# Side-chain substitutions in a minibinder against ribosomal protein uS5

The target was uS5, a protein of the small ribosomal subunit, from Alphaproteobacteria. Its binding site spanned several strands, an adjoining loop and nearby helices, and mixed hydrophobic side chains with many positively charged ones.

Target sequence: MVRISKKEKQVTESNFKEYAVSYKRVTKVVKGGRKFSLTALFVVGDQKGNVGFGHGKAPEVADAKKKAINQARKNIVRVPLKENRTLHHDVIGVYGASRVILRSAPPGTGIIAGGEVRKVLAALGVQDVVGKSTGSNNENNIIRATFDALLKLSSPKHIAEKRNKKVSEIISNRESTVNHKSIENEVENNTN

Starting minibinder, 87 residues: SEAEELSEAGIRRQVRRFIRIFLGPAPGVDPADIDDPDDESWLSPRARRVLERTMAAMREYMAQNPDVSADEATRVIVEMVRVFLSQ

The predicted pose of the binder on its target:
Amino acid sequence: MVRISKKEKQVTESNFKEYAVSYKRVTKVVKGGRKFSLTALFVVGDQKGNVGFGHGKAPEVADAKKKAINQARKNIVRVPLKENRTLHHDVIGVYGASRVILRSAPPGTGIIAGGEVRKVLAALGVQDVVGKSTGSNNENNIIRATFDALLKLSSPKHIAEKRNKKVSEIISNRESTVNHKSIENEVENNTN
Amino acid sequence: SEAEELSEAGIRRQVRRFIRIFLGPAPGVDPADIDDPDDESWLSPRARRVLERTMAAMREYMAQNPDVSADEATRVIVEMVRVFLSQ
């Protein structure tokens, strides 16, 4: 039963490209000396609007890479693209001190972005985009800021506004319901 | 499948995914050590509160919007997580 996964893994792997973002060496002092490990940060994507990132830690590069890719595949997000080519609108993403600006571009522009941002955009399958990172150069923060920006993208703007209104209404109603429940629980819980 | 993605477990997994992206693991937890997609041990108390508030709101949203696609549900989850993180 467990062995059935070997054939399924082969099919799944053929649909995604893998981009190494960084490898970092980790040394830990333990009983009996030093222990070496590597952490890997990878981006994976199908060049069709699906992209993810992940980390892996292992004593050897090959194992760290495999773990990072596996984690990235479990964290795939779907990003809507205009004409399967560019962004629907300009966005800014932030994580920690890193800021990433992504701008749509006309046909023929290509991907104009720095290394980490470029890897995410290439994995995503954007053809025409301008990206810029500012602030911290930490690779993890740049990747997370890029994903923050991508997750702000929506298809038509009016659909996004309607969605956000529905969300606000539900949260507002739920907050009202929680307040009533808290009052009822407070009355009932005074016996506890 | 879309049905599995819209299940309680599927929605919860997506909420954890976005919390991980926006907030990251609790202090002292190495993101490289999180291999199990259903593992919740990495959640800080704040992240767990966001998870549970988002799940409660999503249950209500799904009840009011039974025809929601997995794509739209994902966008709703992202917005809810952002709102609860800003509180």
């Amino acid at each position: 039963m467990v062995r059935i996964s070997k054939k399924e893994k082969q099919v799944t792997e053929s649909n995604f490209k893998e981009y190494a973002v960084s490898y970092k060496r980790v040394t830990k002092v333990v009983k009996g000396g030093r222990k070496f490990s590597l952490t890997a940060l990878f981006v994976v994507g199908d060049q069709k609007g699906n992209v993810g990132f992940g980390h892996g830690k292992a004593p050897e590069v090959a194992d760290a890479k495999k773990k990072a890719i596996n984690q990235a595949r479990k964290n795939i997000v779907r990003v809507p693209l205009k004409e399967n080519r560019t962004l629907h609108h300009d966005v800014i993403g932030v994580y920690g001190a890193s800021r990433v600006i992504l701008r749509s571009a006309p046909p023929g522009t290509g991907i104009i972005a720095g290394g980490e941002v470029r890897k995410v955009l290439a994995a995503l399958g954007v053809q025409d985009v301008v990206g810029k990172s500012t602030g911290s150069n930490n690779e993890n923060n740049i990747i997370r800021a890029t994903f923050d920006a991508l997750l702000k993208l929506s298809s038509p703007k009016h659909i996004a506004e309607k969605r956000n209104k529905k969300v606000s209404e539900i949260i507002s109603n739920r907050e009202s319901t929680v307040n009533h429940k808290s009052i009822e629980n407070e009355v009932e819980n005074n016996t506890n | 499948s879309e049905a599995e993605e819209l299940s309680e477990a599927g929605i919860r997994r997506q909420v954890r995914r976005f919390i991980r992206i926006f907030l990251g693991p609790a202090p002292g937890v190495d993101p490289a050590d999180i291999d199990d997609p259903d593992d919740e041990s990495w959640l800080s108390p704040r992240a767990r509160r966001v998870l549970e508030r988002t799940m409660a709101a999503m249950r209500e949203y799904m009840a009011q919007n039974p025809d929601v696609s997995a794509d739209e549900a994902t966008r709703v989850i992202v917005e809810m997580v952002r709102v609860f993180l800003s509180q």

In the starting design, binder helix 2 lay against target Phe53, Val77 and Leu151, and the following loop ran past target His55, Gly56 and Lys57. Binder helices 3 and 4 met the target's helical region from Arg163 to Ile171.

Each trial made a substitution in the best design so far, called the parent, and was judged against it. All structures and outcomes described here were predicted by computation, and none was measured.

## Trial 1: Arg17 to Glu

Predicted binding after the change of Arg17 to Glu was far weaker, and the starting design remained the parent. From binder helix 2, arginine had donated hydrogen bonds to the backbone of target Lys74 and Ile76 and rested against Asn75. The variant could not be placed reliably on the target, so its contacts were unknown. Glutamate cannot donate such bonds, and its negative charge probably suited the backbone carbonyls poorly.

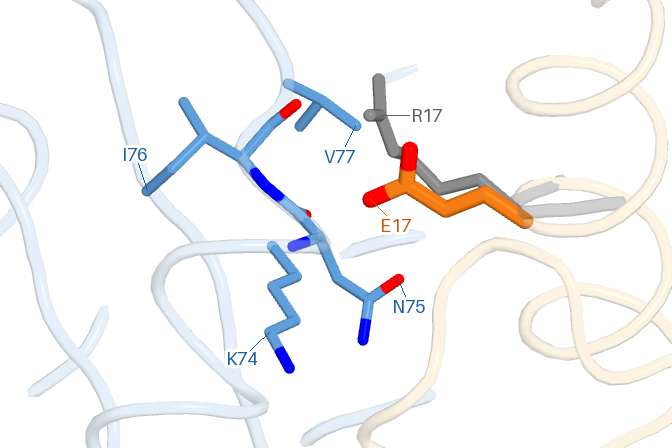
Arg17 to Glu overlaid on the parent's pose, with the old side chain in gray, the new one in orange and target Lys74, Asn75, Ile76 and Val77 in blue. Each close-up shows one of several predicted models, with close polar atoms joined by dashes; the text goes by what most predictions agree on, which may be fewer bonds.

## Trial 2: Ala32 to Asp

Within the binder, changing Ala32 to Asp decreased predicted affinity for the target, and the substitution was dropped. This loop alanine had nestled against the target strand at His55, Gly56 and Lys57. No dependable pose emerged for the variant. Although a lysine lay nearby, aspartate may have been too large and too polar for so close an approach.

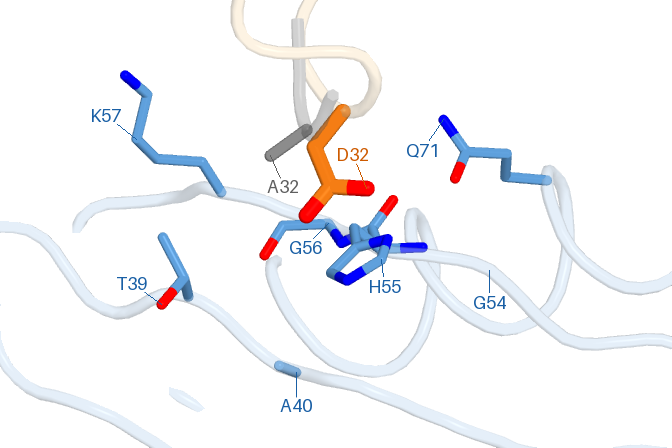
Ala32 to Asp overlaid on the parent's pose, near target His55, Gly56, Lys57 and Gln71.

## Trial 3: Ile21 to Ser

The modelled interaction of the Ile21 to Ser variant lost a great deal of strength against the parent. On helix 2, isoleucine had packed against target Phe53 and Leu151, while its backbone formed a hydrogen bond with Arg144. How the variant would sit was uncertain, but a small polar serine probably could not cover that hydrophobic patch. Isoleucine stayed.

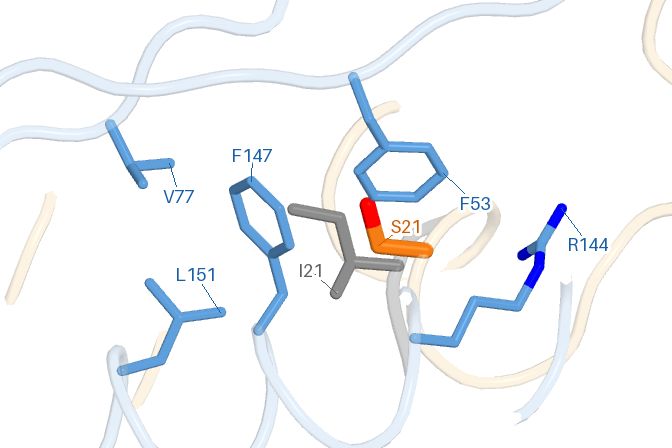
Ile21 to Ser, with target Phe53, Val77, Arg144, Phe147 and Leu151.

## Trial 4: Arg82 to Asn

Relative to the parent, Arg82 to Asn made the design a poorer predicted binder, so it was set aside. Arginine had reached from helix 4 to form a salt bridge with target Asp148, hydrogen bond to the backbone of Asp148 and Leu151, and lie along Lys152. The variant had no trustworthy placement. Being shorter and neutral, asparagine presumably lacked both the reach and the charge for this role.

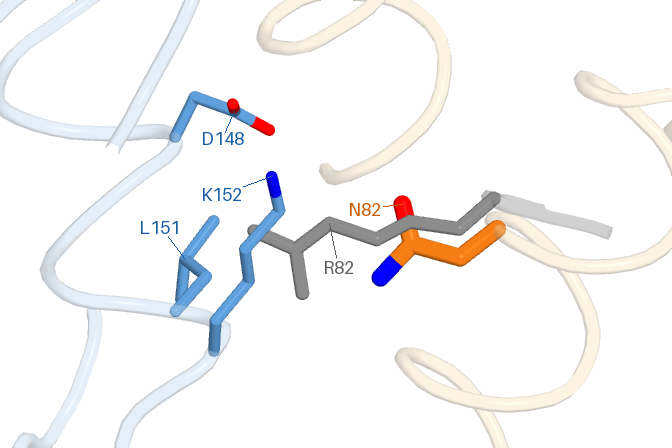
Arg82 to Asn, with target Asp148, Leu151 and Lys152.

## Trial 5: Leu85 to Lys

Leu85 to Lys produced much tighter predicted binding, and this variant became the parent. Neither residue, near the end of helix 4, made a lasting contact with the target. The differences appeared at binder Arg20, which gained a hydrogen bond to the backbone of target Phe53 and packing against Phe53 and Asn75, while giving up its packing against Gln71.

Lysine generally suits a solvent-facing helix position better than leucine, so it may have helped indirectly. The contacts did not explain how the effect would reach Arg20.

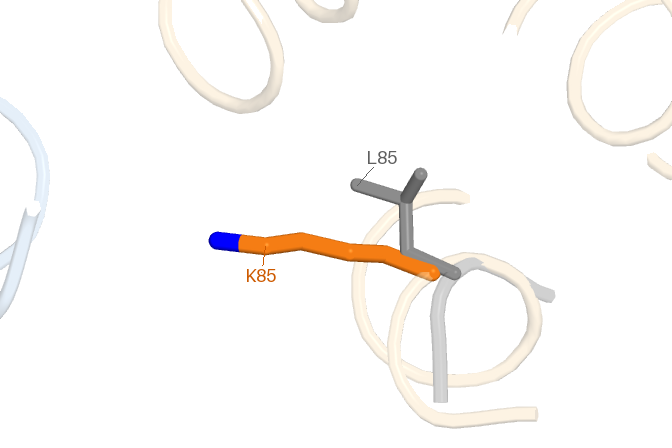
Leu85 to Lys, with no target residue near enough to be drawn.

## Trial 6: Arg17 to Lys

Computed binding after Arg17 to Lys was stronger, and the design carrying both Lys17 and Lys85 became the parent. In the previous parent, arginine had hydrogen bonded to the backbone of target Lys74. Lysine bonded to the backbone of Ile76 instead and packed against Asn75. Elsewhere, binder Arg75 lost a hydrogen bond to the backbone of target Leu151 and came near the similarly charged target Arg78.

Together with the glutamate result, this suggested that position 17 needed a positive hydrogen bond donor, with lysine perhaps fitting the target loop more comfortably.

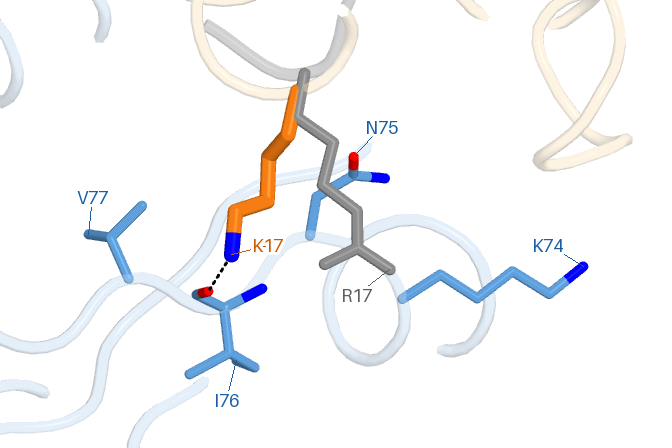
Arg17 to Lys, with target Lys74, Asn75, Ile76 and Val77.

## Trial 7: Ala32 to Ser

Changing Ala32 to Ser sharply decreased the binder's predicted affinity, and alanine was retained. Where alanine had fitted closely against target His55, Gly56 and Lys57, serine only grazed them. Binder Arg20 also lost its hold on target Phe53 and its hydrogen bond to Gln71. Serine adds just a hydroxyl group, but even that may have been enough to unseat the loop and disturb its neighbours.

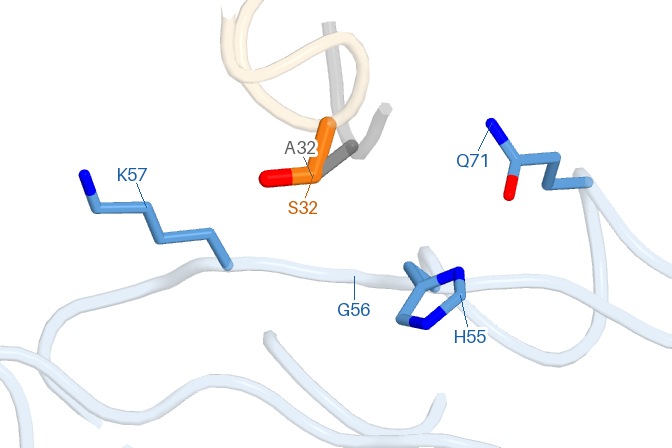
Ala32 to Ser, with target His55, Gly56, Lys57 and Gln71.

## Trial 8: Ala32 to Asp

Made this time alongside Lys17 and Lys85, Ala32 to Asp gave a modelled interaction far weaker than the parent's, and was not kept. Aspartate still touched target His55, but lost Gly56 and Lys57 and formed no salt bridge. Neighbouring binder Pro31 lost its contacts with target His55 and Gln71. New packing of binder Arg20 on target Gln71, and of binder Val78 on target Leu151, evidently did not compensate. An opposite charge nearby seemed to be of little use when the side chain did not fit.

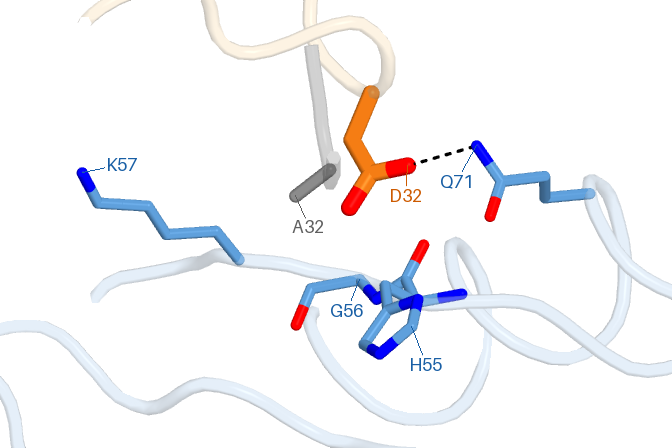
Ala32 to Asp, with target His55, Gly56, Lys57 and Gln71.

## Trial 9: Val76 to Trp

Relative to the parent, Val76 to Trp made a roughly equivalent predicted binder, so valine stayed. On helix 4, valine had leaned on target Arg163, whereas tryptophan met Pro156 in a shifted pose. Binder Glu79 also reached Pro156, but contacts from binder Glu60 to target Ile170, and from binder Tyr61 and Asn65 to target Lys166, disappeared. The large ring appeared to trade one set of contacts for another without net gain.

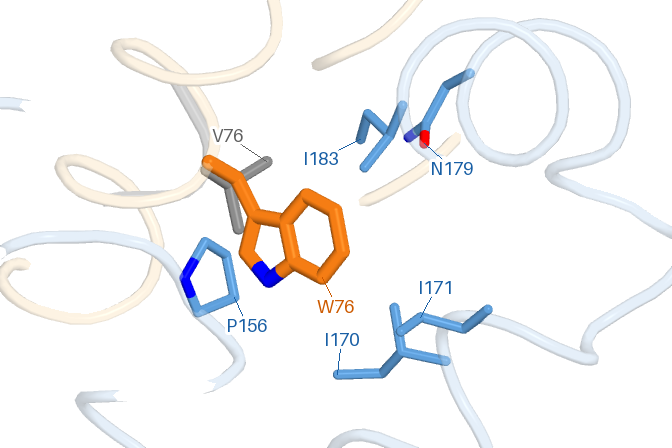
Val76 to Trp, with the parent overlaid on the new pose near target Pro156, Ile170, Ile171, Asn179 and Ile183.

## Trial 10: Phe18 to Leu

Phe18 to Leu produced weaker computed binding and was discarded. The phenylalanine ring on helix 2 had pressed against target Val77 and Leu151, which leucine scarcely reached. The salt bridge from binder Asp33 to target Lys57 was lost as well, and binder Arg75 no longer sat close to target Arg78. Hydrophobic character alone seemed insufficient here, and the ring's size or shape probably mattered.

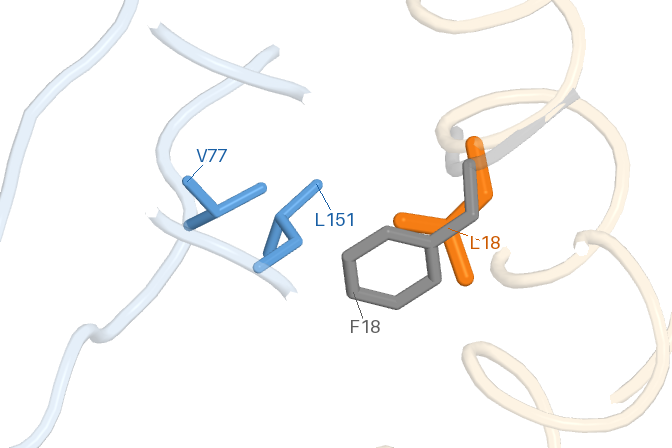
Phe18 to Leu, with target Val77 and Leu151.

## Trial 11: Gln64 to Ser

Predicted binding after Gln64 to Ser was about the same, leaving the parent in place. This helix 3 glutamine had only brushed target Ile170 in the parent, and serine made no consistent contact. Shortening so peripheral a side chain apparently removed little of value.

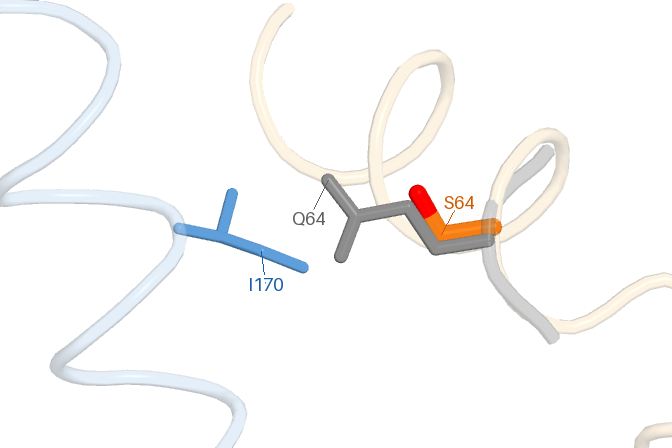
Gln64 to Ser, with target Ile170.

## Trial 12: Pro31 to Leu

Within the binder, Pro31 to Leu greatly decreased the expected affinity, and proline was kept. The loop proline had rested on target His55, with its backbone hydrogen bonded to Gln71. Leucine retained only a glancing contact with Gln71.

Helix 2 contacts changed too. Binder Arg20 lost target Phe53 and its hydrogen bond to Gln71, bonding to Asn75 instead, while binder Ile21 gained contacts with target Asn75 and Arg144. A bulky nonpolar side chain may have prevented the loop from settling against the strand.

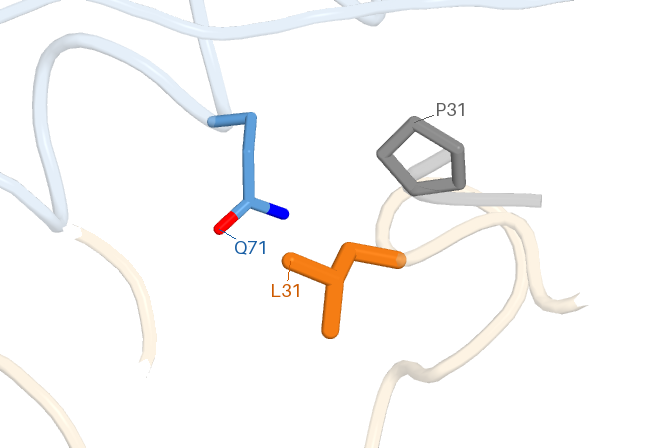
Pro31 to Leu, with the parent overlaid on the new pose near target Gln71.

## Trial 13: Pro31 to Asp

The modelled interaction of the Pro31 to Asp variant roughly kept the strength of the parent, which it did not replace. Aspartate preserved both the packing against target His55 and the backbone hydrogen bond to Gln71, and added a salt bridge with Arg144. Proline's ring was therefore apparently dispensable if those contacts survived. The cost of stripping water from the charges, or of a more flexible loop, may have offset the new salt bridge.

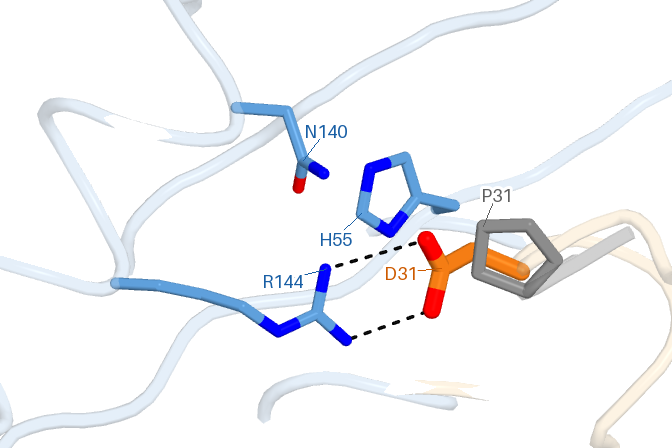
Pro31 to Asp, with target His55, Asn140 and Arg144.

## Trial 14: Gln64 to Tyr

Compared with the parent, Gln64 to Tyr gave a binder predicted to be about equivalent, and it was not adopted. Tyrosine replaced the faint contact with target Ile170 by packing against Lys166. Binder Ile21 gained a backbone hydrogen bond to target Arg144, and binder Val76 reached target Val167. Losses included the salt bridge from binder Glu72 to target Arg163 and the packing of binder Glu79 against target Asn164. These changes seemed to cancel.

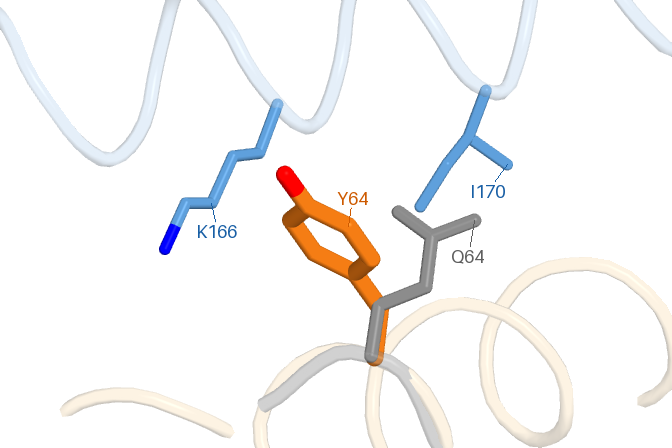
Gln64 to Tyr, with target Lys166 and Ile170.

## Trial 15: Tyr61 to Arg

Tyr61 to Arg left computed binding essentially unaltered, and the parent stood. From helix 3, tyrosine had lain against target Lys166 and Ile170, while arginine ended up beside the positive Lys165 as the pose shifted. Binder Glu60, Asn65 and Glu72 lost interactions, but binder Arg75 gained a hydrogen bond and packing with target His158 and a salt bridge with Glu161. As in trial 9, this region appeared to allow another arrangement of similar quality.

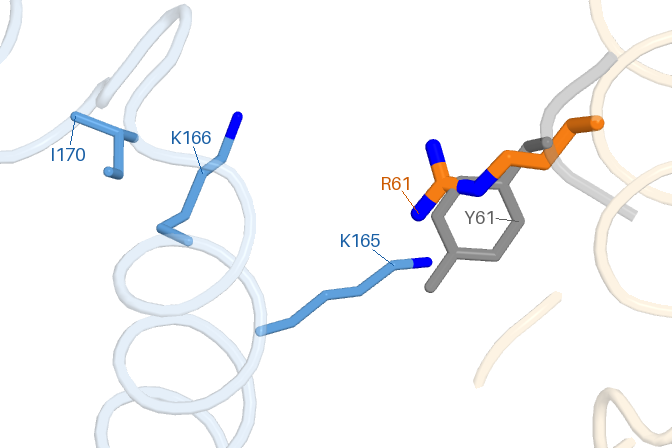
Tyr61 to Arg, with target Lys165, Lys166 and Ile170.

## Trial 16: Ile21 to Val

Binding after Ile21 to Val was predicted to be about the same, so isoleucine remained. Valine, smaller by one carbon, still packed against target Phe53 but no longer against Leu151. Set beside the serine result, this suggested that a hydrophobic contact with Phe53 mattered more than isoleucine's full length.

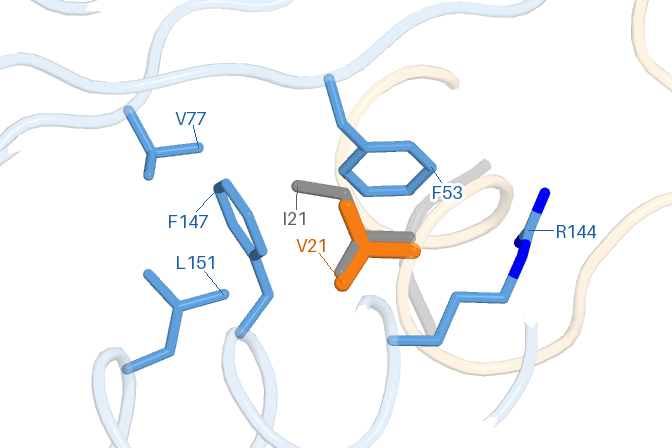
Ile21 to Val, with target Phe53, Val77, Arg144, Phe147 and Leu151.

## Trial 17: Ala32 to Leu

Changing Ala32 to Leu decreased the binder's modelled affinity by a wide margin, and the parent was unchanged. Alanine's packing against target His55, Gly56 and Lys57 vanished, and leucine found no stable contact. Binder Arg20 again lost target Phe53 and its bond to Gln71, although hydrogen bonds to target Asn75 and Arg144 appeared from helix 2. Since charged, polar and hydrophobic replacements had all fared worse, limited space was the likeliest common cause.

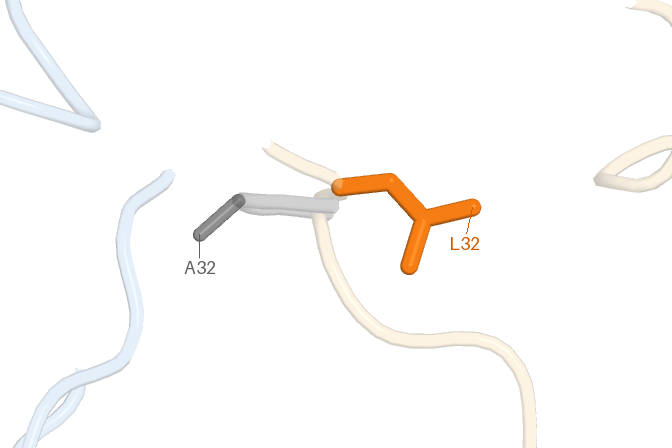
Ala32 to Leu, with the parent overlaid on the new pose and no target residue near enough to be drawn.

## Trial 18: Arg49 to Lys

The predicted interaction of the Arg49 to Lys variant stayed about as strong as the parent's, and the substitution was not carried forward. Neither side chain at this helix 3 position engaged the target consistently. An exchange that preserved the charge presumably had little to disturb.

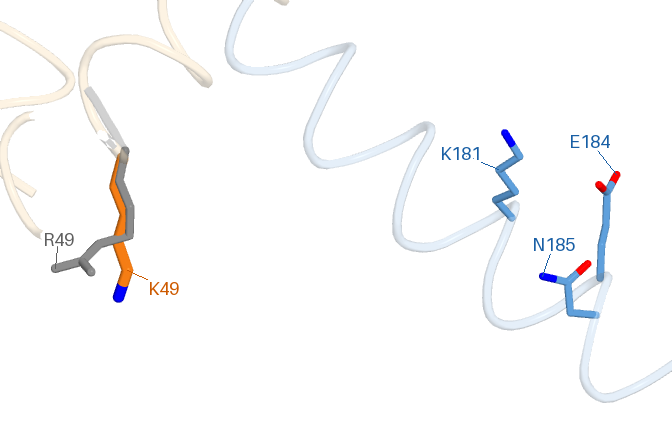
Arg49 to Lys, with target Lys181, Glu184 and Asn185.

## The final design: Arg17 to Lys and Leu85 to Lys

The best design overall was the variant from trial 6, carrying Lys17 and Lys85. It was predicted to bind far better than the starting design, and its interface was modelled with confidence.

Final sequence: SEAEELSEAGIRRQVRKFIRIFLGPAPGVDPADIDDPDDESWLSPRARRVLERTMAAMREYMAQNPDVSADEATRVIVEMVRVFKSQ

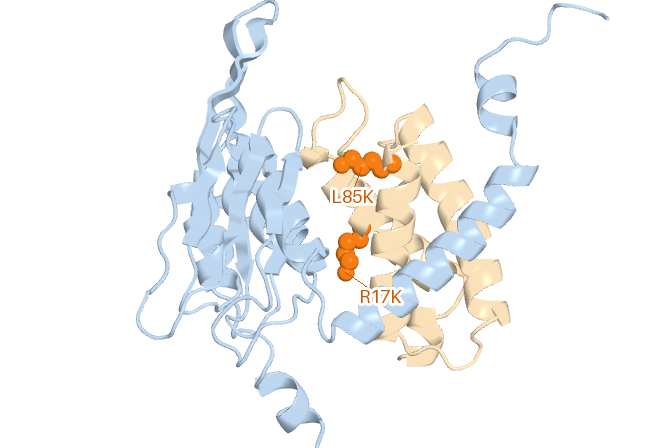
The whole final complex, with the target in pale blue, the binder in pale orange and the substituted Lys17 and Lys85 side chains as orange spheres.

## What this target wants from a binder

The predictions favored an interface carried by helix 2 and the following loop. Position 17 did best with a positive hydrogen bond donor, preferably lysine, facing the target backbone around Ile76. Phenylalanine was preferred over leucine at position 18, against target Val77 and Leu151, while either isoleucine or valine served at position 21, against target Phe53. Binder Arg20 was never substituted, but its contacts with target Phe53 came and went with several large changes in predicted binding.

In the loop, the models favored a small alanine at position 32, and proline or aspartate at position 31 to maintain contact with target His55 and Gln71. On helix 4, they favored arginine at position 82, paired with target Asp148, and lysine over leucine at position 85, for reasons the contacts left unclear. The substitutions tried at positions 49, 61, 64 and 76 made little difference.

The choices to avoid, according to the predictions, were a negative charge at position 17, a smaller aliphatic residue at 18, a small polar one at 21, a bulky hydrophobic one at 31, a short neutral one at 82, and side chains larger than alanine at 32.